A nanobody against a PRC-barrel domain protein from Arthrobacter

The nanobody covers a patch of this PRC-barrel domain containing protein where a greasy, leucine-bearing loop lies near an arginine on a strand, a lysine-bearing loop and a helix with charges of both signs. All structures and binding effects here are computed estimates that experiments would have to confirm.

Target sequence: MAQGEITKLQSATVWDSDGKKLGDVNDVHLERETGVPAWITVSLGLLNSRKHYAPLANSRFERDELHLGWTKSEIADSPKTASAAELSPEEESALIDHYRLRDGAE

Starting nanobody: DVQLVESGGGLVQPGGSLRLSCVASGFTISSYDMGWVRQAPGKGLEWVSEIESDGKTYYADSVKGRFAISRDNAKNTLYLQMNRLKPEDTAVYYCARGEKDGYNLDYAGQGTQVTVSS

Folding the sequences together gives this model.
Amino acid sequence: MAQGEITKLQSATVWDSDGKKLGDVNDVHLERETGVPAWITVSLGLLNSRKHYAPLANSRFERDELHLGWTKSEIADSPKTASAAELSPEEESALIDHYRLRDGAE
Amino acid sequence: DVQLVESGGGLVQPGGSLRLSCVASGFTISSYDMGWVRQAPGKGLEWVSEIESDGKTYYADSVKGRFAISRDNAKNTLYLQMNRLKPEDTAVYYCARGEKDGYNLDYAGQGTQVTVSS
């Protein structure tokens, strides 16, 4: 994975699958086994009060703009996580179930 | 001219209840994300609760199950029902409106003091 690509993701503007602007990428999270970027975090709500993980699966990244494969509502309904810095195996499993990534249809 | 006016604060014993009101003027509250933030003495602003324009509600973990946000669109008024109050809920409570792009609040009222003390 090129380091420049991860750095560009870290400064990207985030859009949902309907073209709604969500804000900027907070953090990029790599898949533990492969080292490939798998998740980003984005802050929603007043005072950026709610951080949510969104999958990079089905995303498109062009010219500092990250277009996610899910809607704002789907992202906003995703399971809470205890810390933005680290994603536990239990939290990751809940996110995978929420975004329907376990079935391989994506 | 956008204005938010909070009321309903006061001194209450632990376990008590209060209902905060926020009368809005200069805009229609159902067209915006609206919420409550609070500031305890010597601390920064803390998000408490939010009702989105579509009516969906959210709460900080520290108040979930005890506080209820609501609105009356005909009166252009936002409410926060606060039950089972604790000393740590002591703060100035502000009614807040979110920006249309959803990143930040753009207006807040002058605040109403809530003090929970035995």

Numbering runs sequentially along each chain, without an antibody scheme. At the start, binder Val37, Trp47 and Leu105 gather around target Leu47, while binder Glu50 and Glu52 form salt bridges with target Arg50. Each design modifies the current lead, the best design up to that point.

Q: Does G35R+L105T make this a better or a worse binder?

A: A worse one, by prediction. Binder Gly35 grazes target Leu46, and binder Leu105 rests on target Leu47. The variant cannot be placed reliably, but arginine may crowd the greasy loop while threonine offers it less hydrophobic surface.

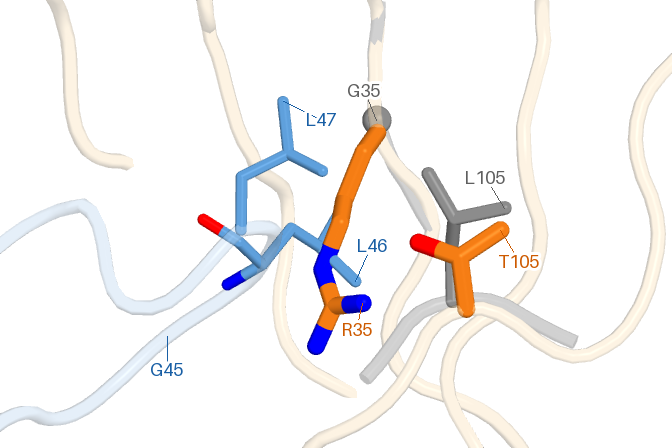
G35R+L105T laid onto the earlier pose near target Gly45, Leu46 and Leu47, with old side chains gray, new ones orange and target residues blue. These views use one predicted model apiece and draw its polar contacts as dashes; some don't hold up in repeat predictions, and the text doesn't count them.

Q: Is E52M+Y103D worth synthesizing for tighter binding?

A: Likely yes; predicted binding improves, and this becomes the current lead. Binder residue 52, in CDR2, trades its salt bridge to target Arg50 for packing against Lys72 and Ala76 on the helix. In CDR3, binder Tyr103 lay along target Lys21 to Gly23, whereas Asp103 sits against target Leu44 and Gly45. Binder Asp54 and Lys56 gain hydrogen bonds to target Ser73, though Leu105 loses its packing. Either substitution could be responsible.

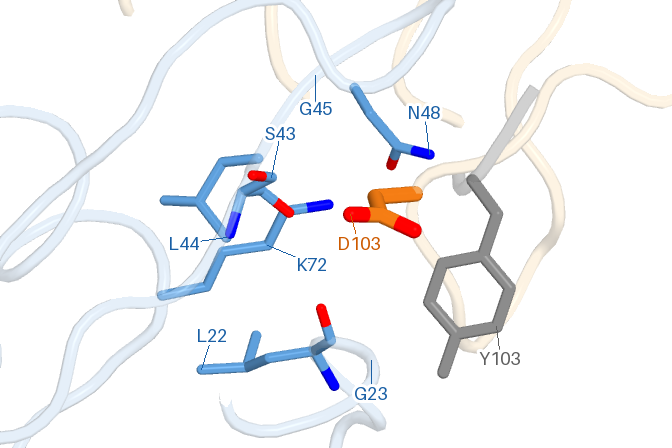
Y103D near target Leu22, Gly23, Leu44, Gly45 and Lys72.

Q: Does M52D+D103Y damage binding?

A: It does; predicted binding suffers. Binder Met52 and Asp103 had leaned on the target's helix and on its Leu44 and Gly45, respectively. No dependable arrangement emerges for the variant, though a short, charged aspartate seems a poor substitute for methionine's packing.

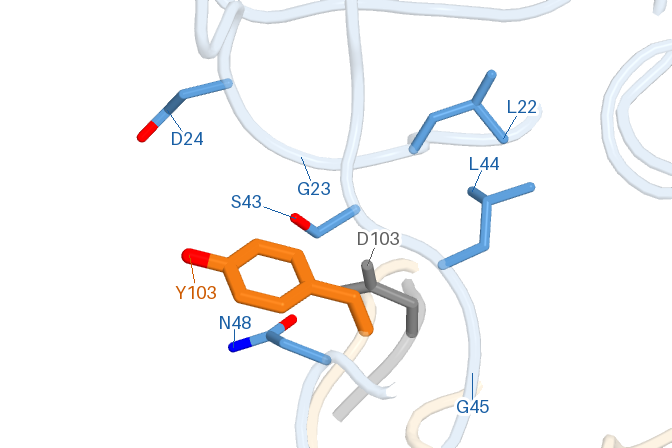
D103Y near target Leu22, Gly23, Leu44 and Gly45.

Q: Does M52K+N104Y leave binding unchanged?

A: No, computed binding drops sharply. Binder Met52 lay against target Lys72, so lysine there may meet repulsion. Binder Asn104 only brushed target Asn48, and with the variant's placement uncertain, the tyrosine's role is unknown.

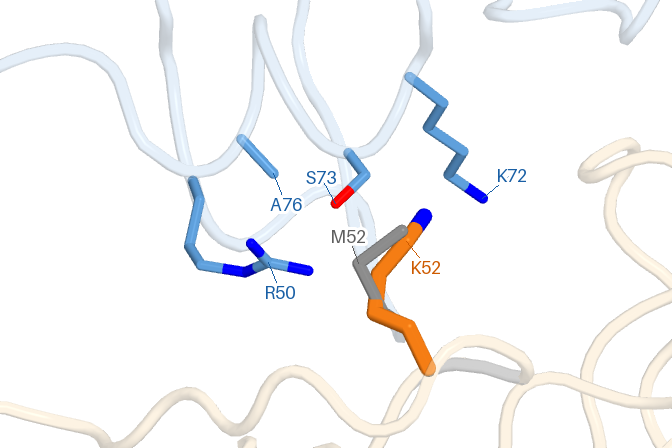
M52K laid onto the earlier pose beside target Arg50, Lys72 and Ala76.

Q: Does E50W+G102E tend to improve or spoil binding?

A: It is predicted to spoil it badly, leaving no trustworthy pose. Binder Glu50 paired with target Arg50 and hydrogen-bonded to the backbone of target Leu46, jobs a bulky, neutral tryptophan is unlikely to inherit. Replacing binder Gly102, which skimmed target Lys21 and Lys72, may also restrict CDR3.

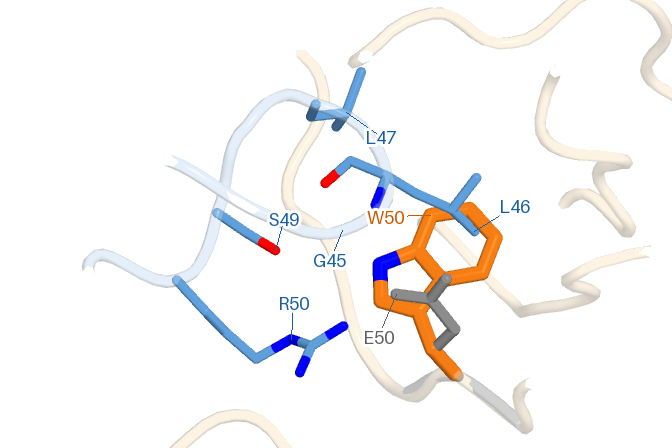
E50W laid onto the earlier pose beside target Gly45, Leu46 and Arg50.

Q: Is the binder better or worse with M52D+S53T+D101N?

A: Worse, as modelled. Binder Asp52 holds no steady contact where methionine met target Lys72 and Ala76, and binder Tyr58 lets go of target Ala76 and Asp77. Binder position 53 stays unengaged and 101 stays marginal, so a looser hold on the helix is the likeliest cause.

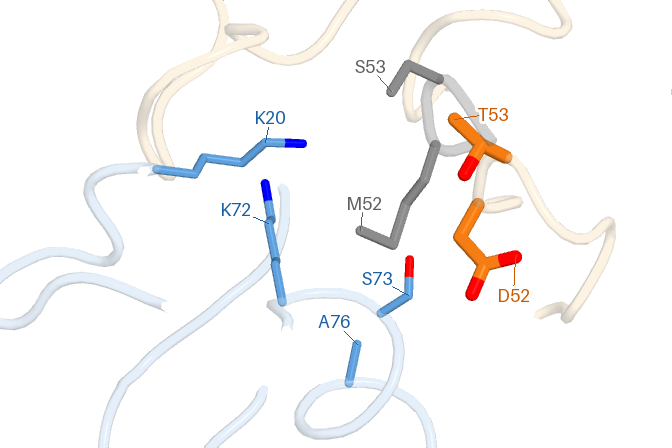
M52D and S53T near target Lys20, Lys72, Ser73 and Ala76.

Q: Would M52D+D103Y+L105I be worth making for tighter binding?

A: No, it is expected to bind far worse, and it has no reliable pose. It differs from M52D+D103Y only at binder Leu105, which lightly touches target Leu46 and Leu47 in the current lead. The steeper fall suggests that isoleucine, branched close to the backbone, adds harm of its own.

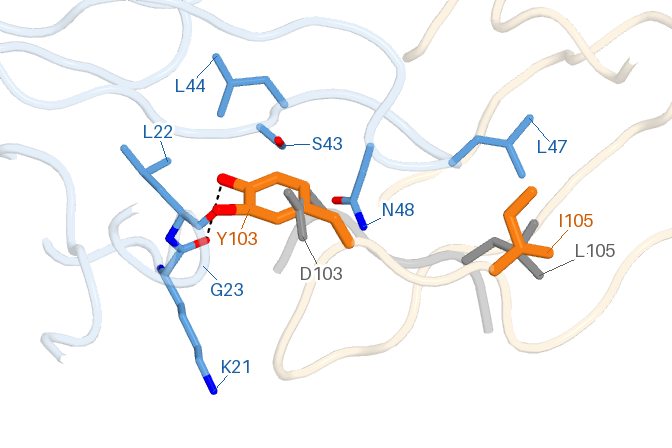
D103Y and L105I near target Lys21, Leu44, Leu47 and Asn48.

Q: Does E50Y+Y58W harm binding?

A: It does; modelled binding suffers greatly. Binder Glu50 loses the charge that matched target Arg50. Binder Tyr58, which lay against target Arg50 and Ala76 and hydrogen-bonded to Asp77, gives way to a larger ring without a hydroxyl. Either could matter, as the new geometry is unresolved.

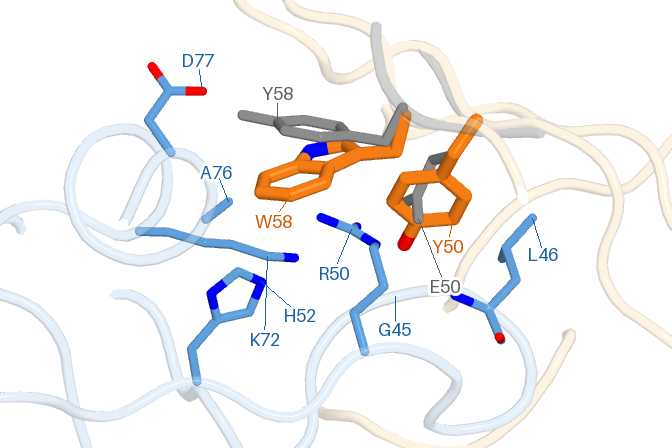
E50Y+Y58W laid onto the earlier pose near target Leu46, Arg50, Ala76 and Asp77.

Q: Does binding stay the same with S53T+Y58N?

A: No, predicted binding goes down. Binder Asn58 scarcely reaches target Ala76 and Asp77, which tyrosine engaged, and binder Thr53 only grazes target Lys20. Binder Glu50 and Lys56 lose hydrogen bonds to target Leu46 and Ser73. New polar links to target Lys20 and Lys21 apparently fail to compensate.

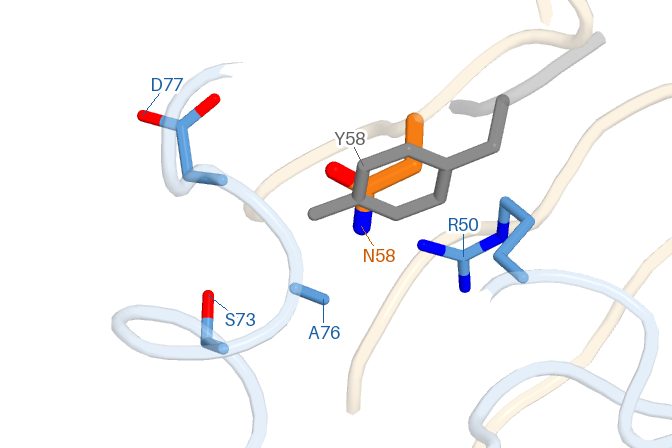
Y58N beside target Arg50, Ser73, Ala76 and Asp77.

Q: Does M34I+D103M improve binding or spoil it?

A: Seemingly neither; the prediction is about level, so the current lead stays. Binder residue 34 just brushes target Leu46 either way. Binder Met103 skims target Gly45 and Leu46 where aspartate sat against Leu44 and Gly45. New packing between binder Leu45 and target Leu47 may offset that loosening.

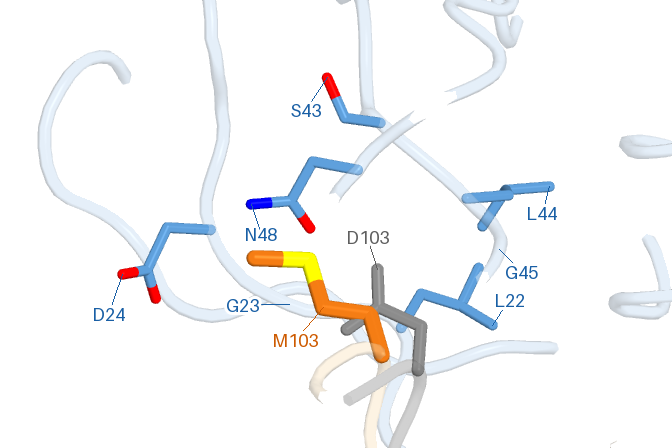
D103M near target Gly23, Leu44, Gly45 and Asn48.

Q: Does E50W+K56H give a better or a worse binder?

A: A far worse one, by computation, with no settled placement. Binder Glu50 and Lys56 formed salt bridges with target Arg50 and Asp77, respectively. Tryptophan and a mostly neutral histidine probably forfeit that charge pairing on both strand and helix.

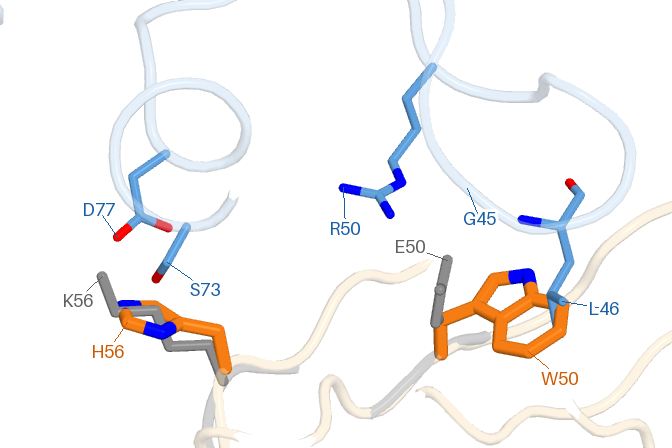
E50W+K56H laid onto the earlier pose near target Leu46, Arg50, Ser73 and Asp77.

Q: Is D33L+M52D+D103Y worth synthesizing for a tighter hold?

A: No, it is predicted to bind worse. In CDR1, binder residue 33 exchanges a salt bridge with target Lys72 for packing against Gly45 and Leu46. Binder Tyr103 meets target Leu44 and Lys72, but binder Asp52 finds no steady partner, and the hydrogen bonds to target Ser73 disappear. The new packing seems insufficient to repay the losses along the helix.

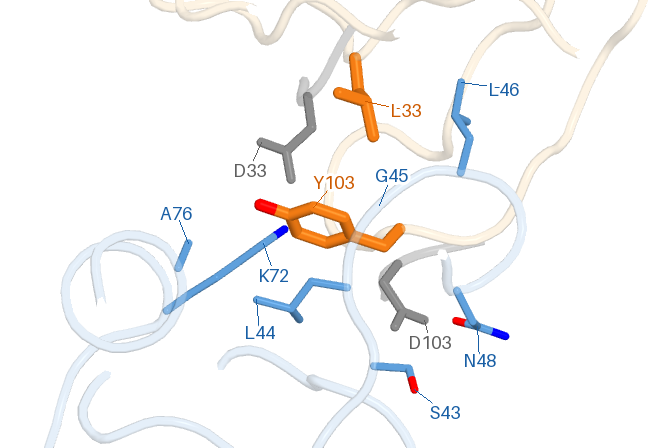
D33L and D103Y near target Leu44, Gly45, Leu46 and Lys72.

Q: Does G98M+N104S damage binding?

A: It doesn't; predicted binding improves, making this the current lead. Binder Gly98 hardly reached target Leu46, whereas Met98 lies against both Gly45 and Leu46, and binder Val37 also closes on that leucine. Binder Ser104 has no steady contact where asparagine brushed target Asn48. Fuller cover of the greasy loop may explain the gain, despite binder Tyr58 losing its hydrogen bond, but neither substitution is tested alone.

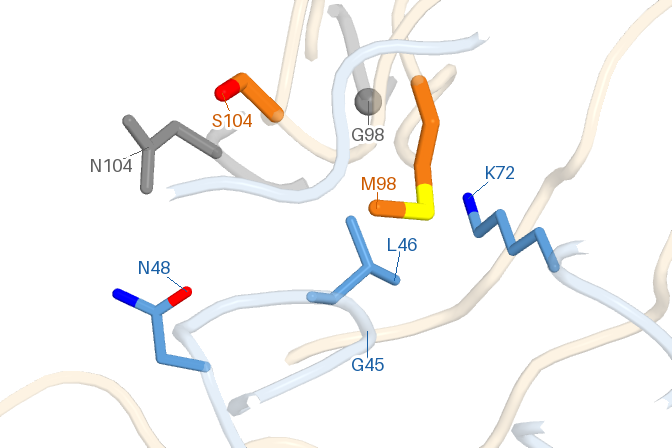
G98M+N104S near target Gly45, Leu46, Asn48 and Lys72.

Q: Does D33Y+M52E+M98G leave binding unchanged?

A: No, computed binding goes up, and this becomes the current lead. Binder Tyr33 gives up aspartate's salt bridge to target Lys72, but covers target Gly45 and Leu46 and hydrogen-bonds to Arg50. The restored binder Glu52 now pairs with target Lys72, where methionine only packed, and binder Gly98 again just grazes the loop. The roles appear redistributed, with tyrosine taking over Met98's packing and glutamate taking over Asp33's charge pairing.

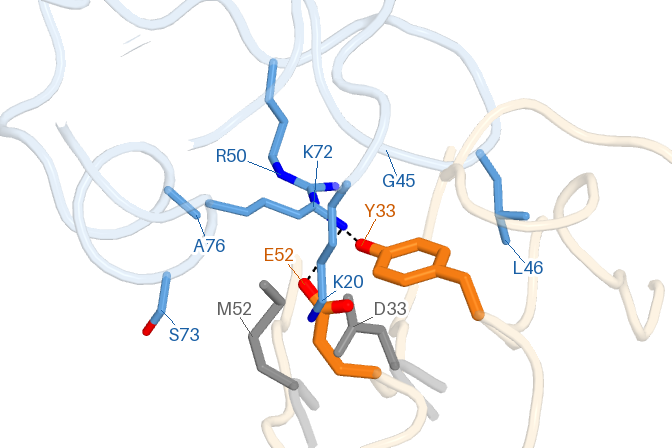
D33Y and M52E near target Gly45, Leu46, Arg50 and Lys72.

Q: Does Y33V+D103L tend to help or spoil binding?

A: It spoils predicted binding severely. Binder Val33 still meets target Leu46 but misses Gly45 and Arg50. In the current lead, binder Asp103 bonds to the target's Gly45 backbone and pairs with Lys72; leucine can do neither and lies along target Lys21 to Gly23. Binder Glu52, Lys56 and Tyr58 also shed helix contacts.

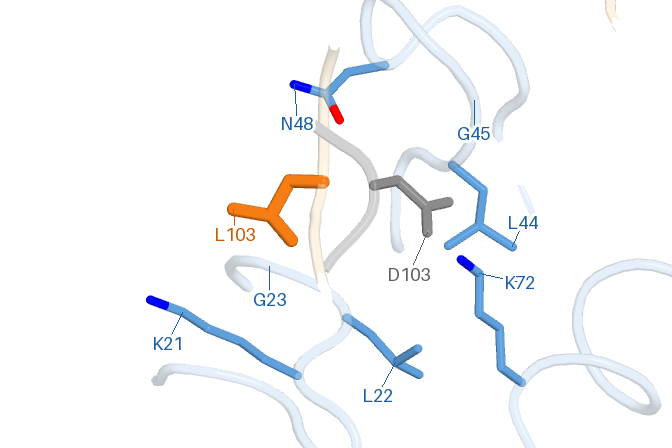
D103L near target Lys21, Leu22, Gly23, Gly45 and Lys72.

Q: Does Y33D+E50Y make the binder better or worse?

A: Much worse, by prediction. Binder Tyr33 and Glu50 both engaged target Gly45, Leu46 and Arg50. The variant yields no credible pose, suggesting that the ring and the acid cannot simply swap places.

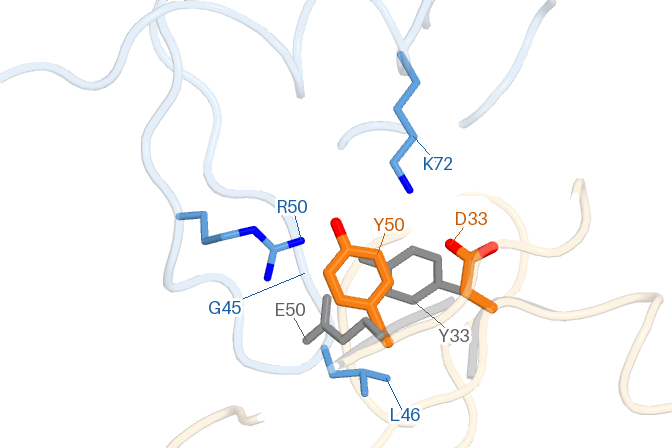
Y33D+E50Y laid onto the earlier pose near target Gly45, Leu46, Arg50 and Lys72.

Q: Is Y33A+D103Y+S104N worth making for tighter binding?

A: No, it is expected to bind far worse. It removes the binder's Tyr33 ring from the target loop, its Asp103 charge from target Lys72, and its Ser104 hydroxyl, at a position now hydrogen-bonded to target Asn48. The complex is too uncertain to show which matters most.

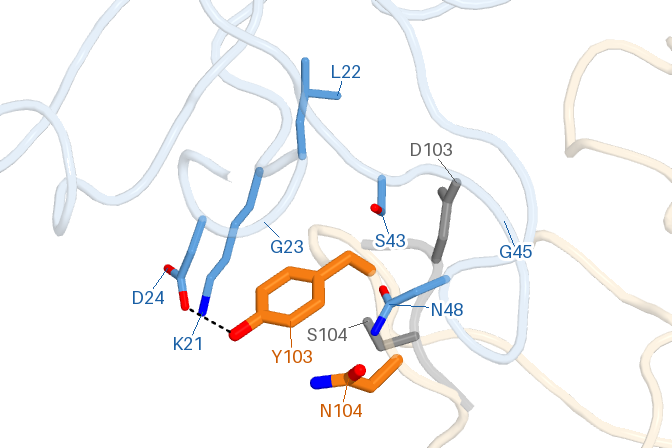
D103Y and S104N near target Lys21, Gly23, Gly45 and Asn48.

Q: Does S31D+Y33L+E52D damage binding?

A: It does; modelled binding suffers heavily. Binder residue 31 stays unengaged. Binder Leu33 keeps the packing on target Gly45 and Leu46 but cannot hydrogen-bond to Arg50. Binder Asp52, a carbon shorter than glutamate, loses target Lys72, and binder Asp103 loses its bond to the target backbone. Hydrophobic cover alone appears insufficient.

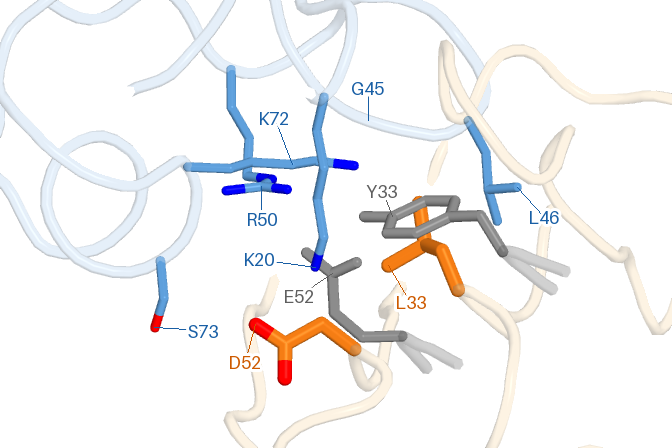
Y33L and E52D near target Gly45, Leu46, Arg50 and Lys72.

The best design overall carries D33Y+Y103D+N104S relative to the start. It is predicted to bind far better than the starting nanobody, with moderate confidence in its interface.

Final sequence: DVQLVESGGGLVQPGGSLRLSCVASGFTISSYYMGWVRQAPGKGLEWVSEIESDGKTYYADSVKGRFAISRDNAKNTLYLQMNRLKPEDTAVYYCARGEKDGDSLDYAGQGTQVTVSS

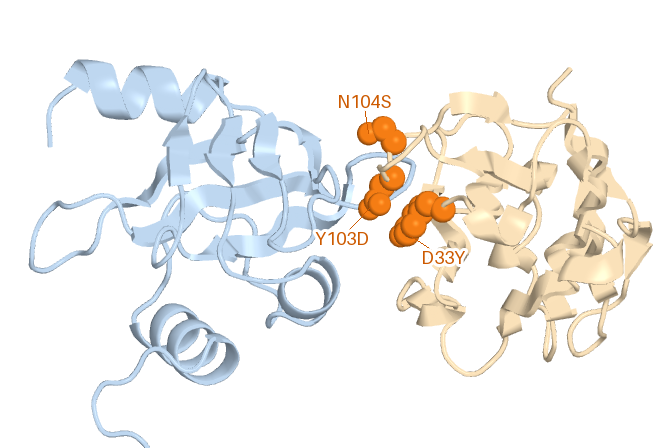
The final complex, with the target pale blue, the binder pale orange and side chains that differ from the start as orange spheres.

The predictions favor hydrophobic cover for target Leu46 and Leu47, supplied by binder Val37, Leu45, Trp47, Ala96 and Leu105, with polar partners around it. Binder position 33 does best with tyrosine, which both covers the loop and bonds to target Arg50. Acids meet the target's bases: binder Glu50 pairs with Arg50, and binder Glu52 and Asp103 with Lys72. Along the helix, binder Lys56 holds target Ser73 and Asp77, while binder Tyr58 rests on Ala76.

On the binder, the predictions disfavor aromatic residues at 50, aspartate or lysine at 52, and replacements for Tyr33, Tyr58 or Leu105. Tyrosine or leucine in place of Asp103 also fares poorly, although methionine is tolerated there, and at 52, in an earlier lead. Because the substitutions come in groups, these preferences are inferences that may depend on neighboring residues.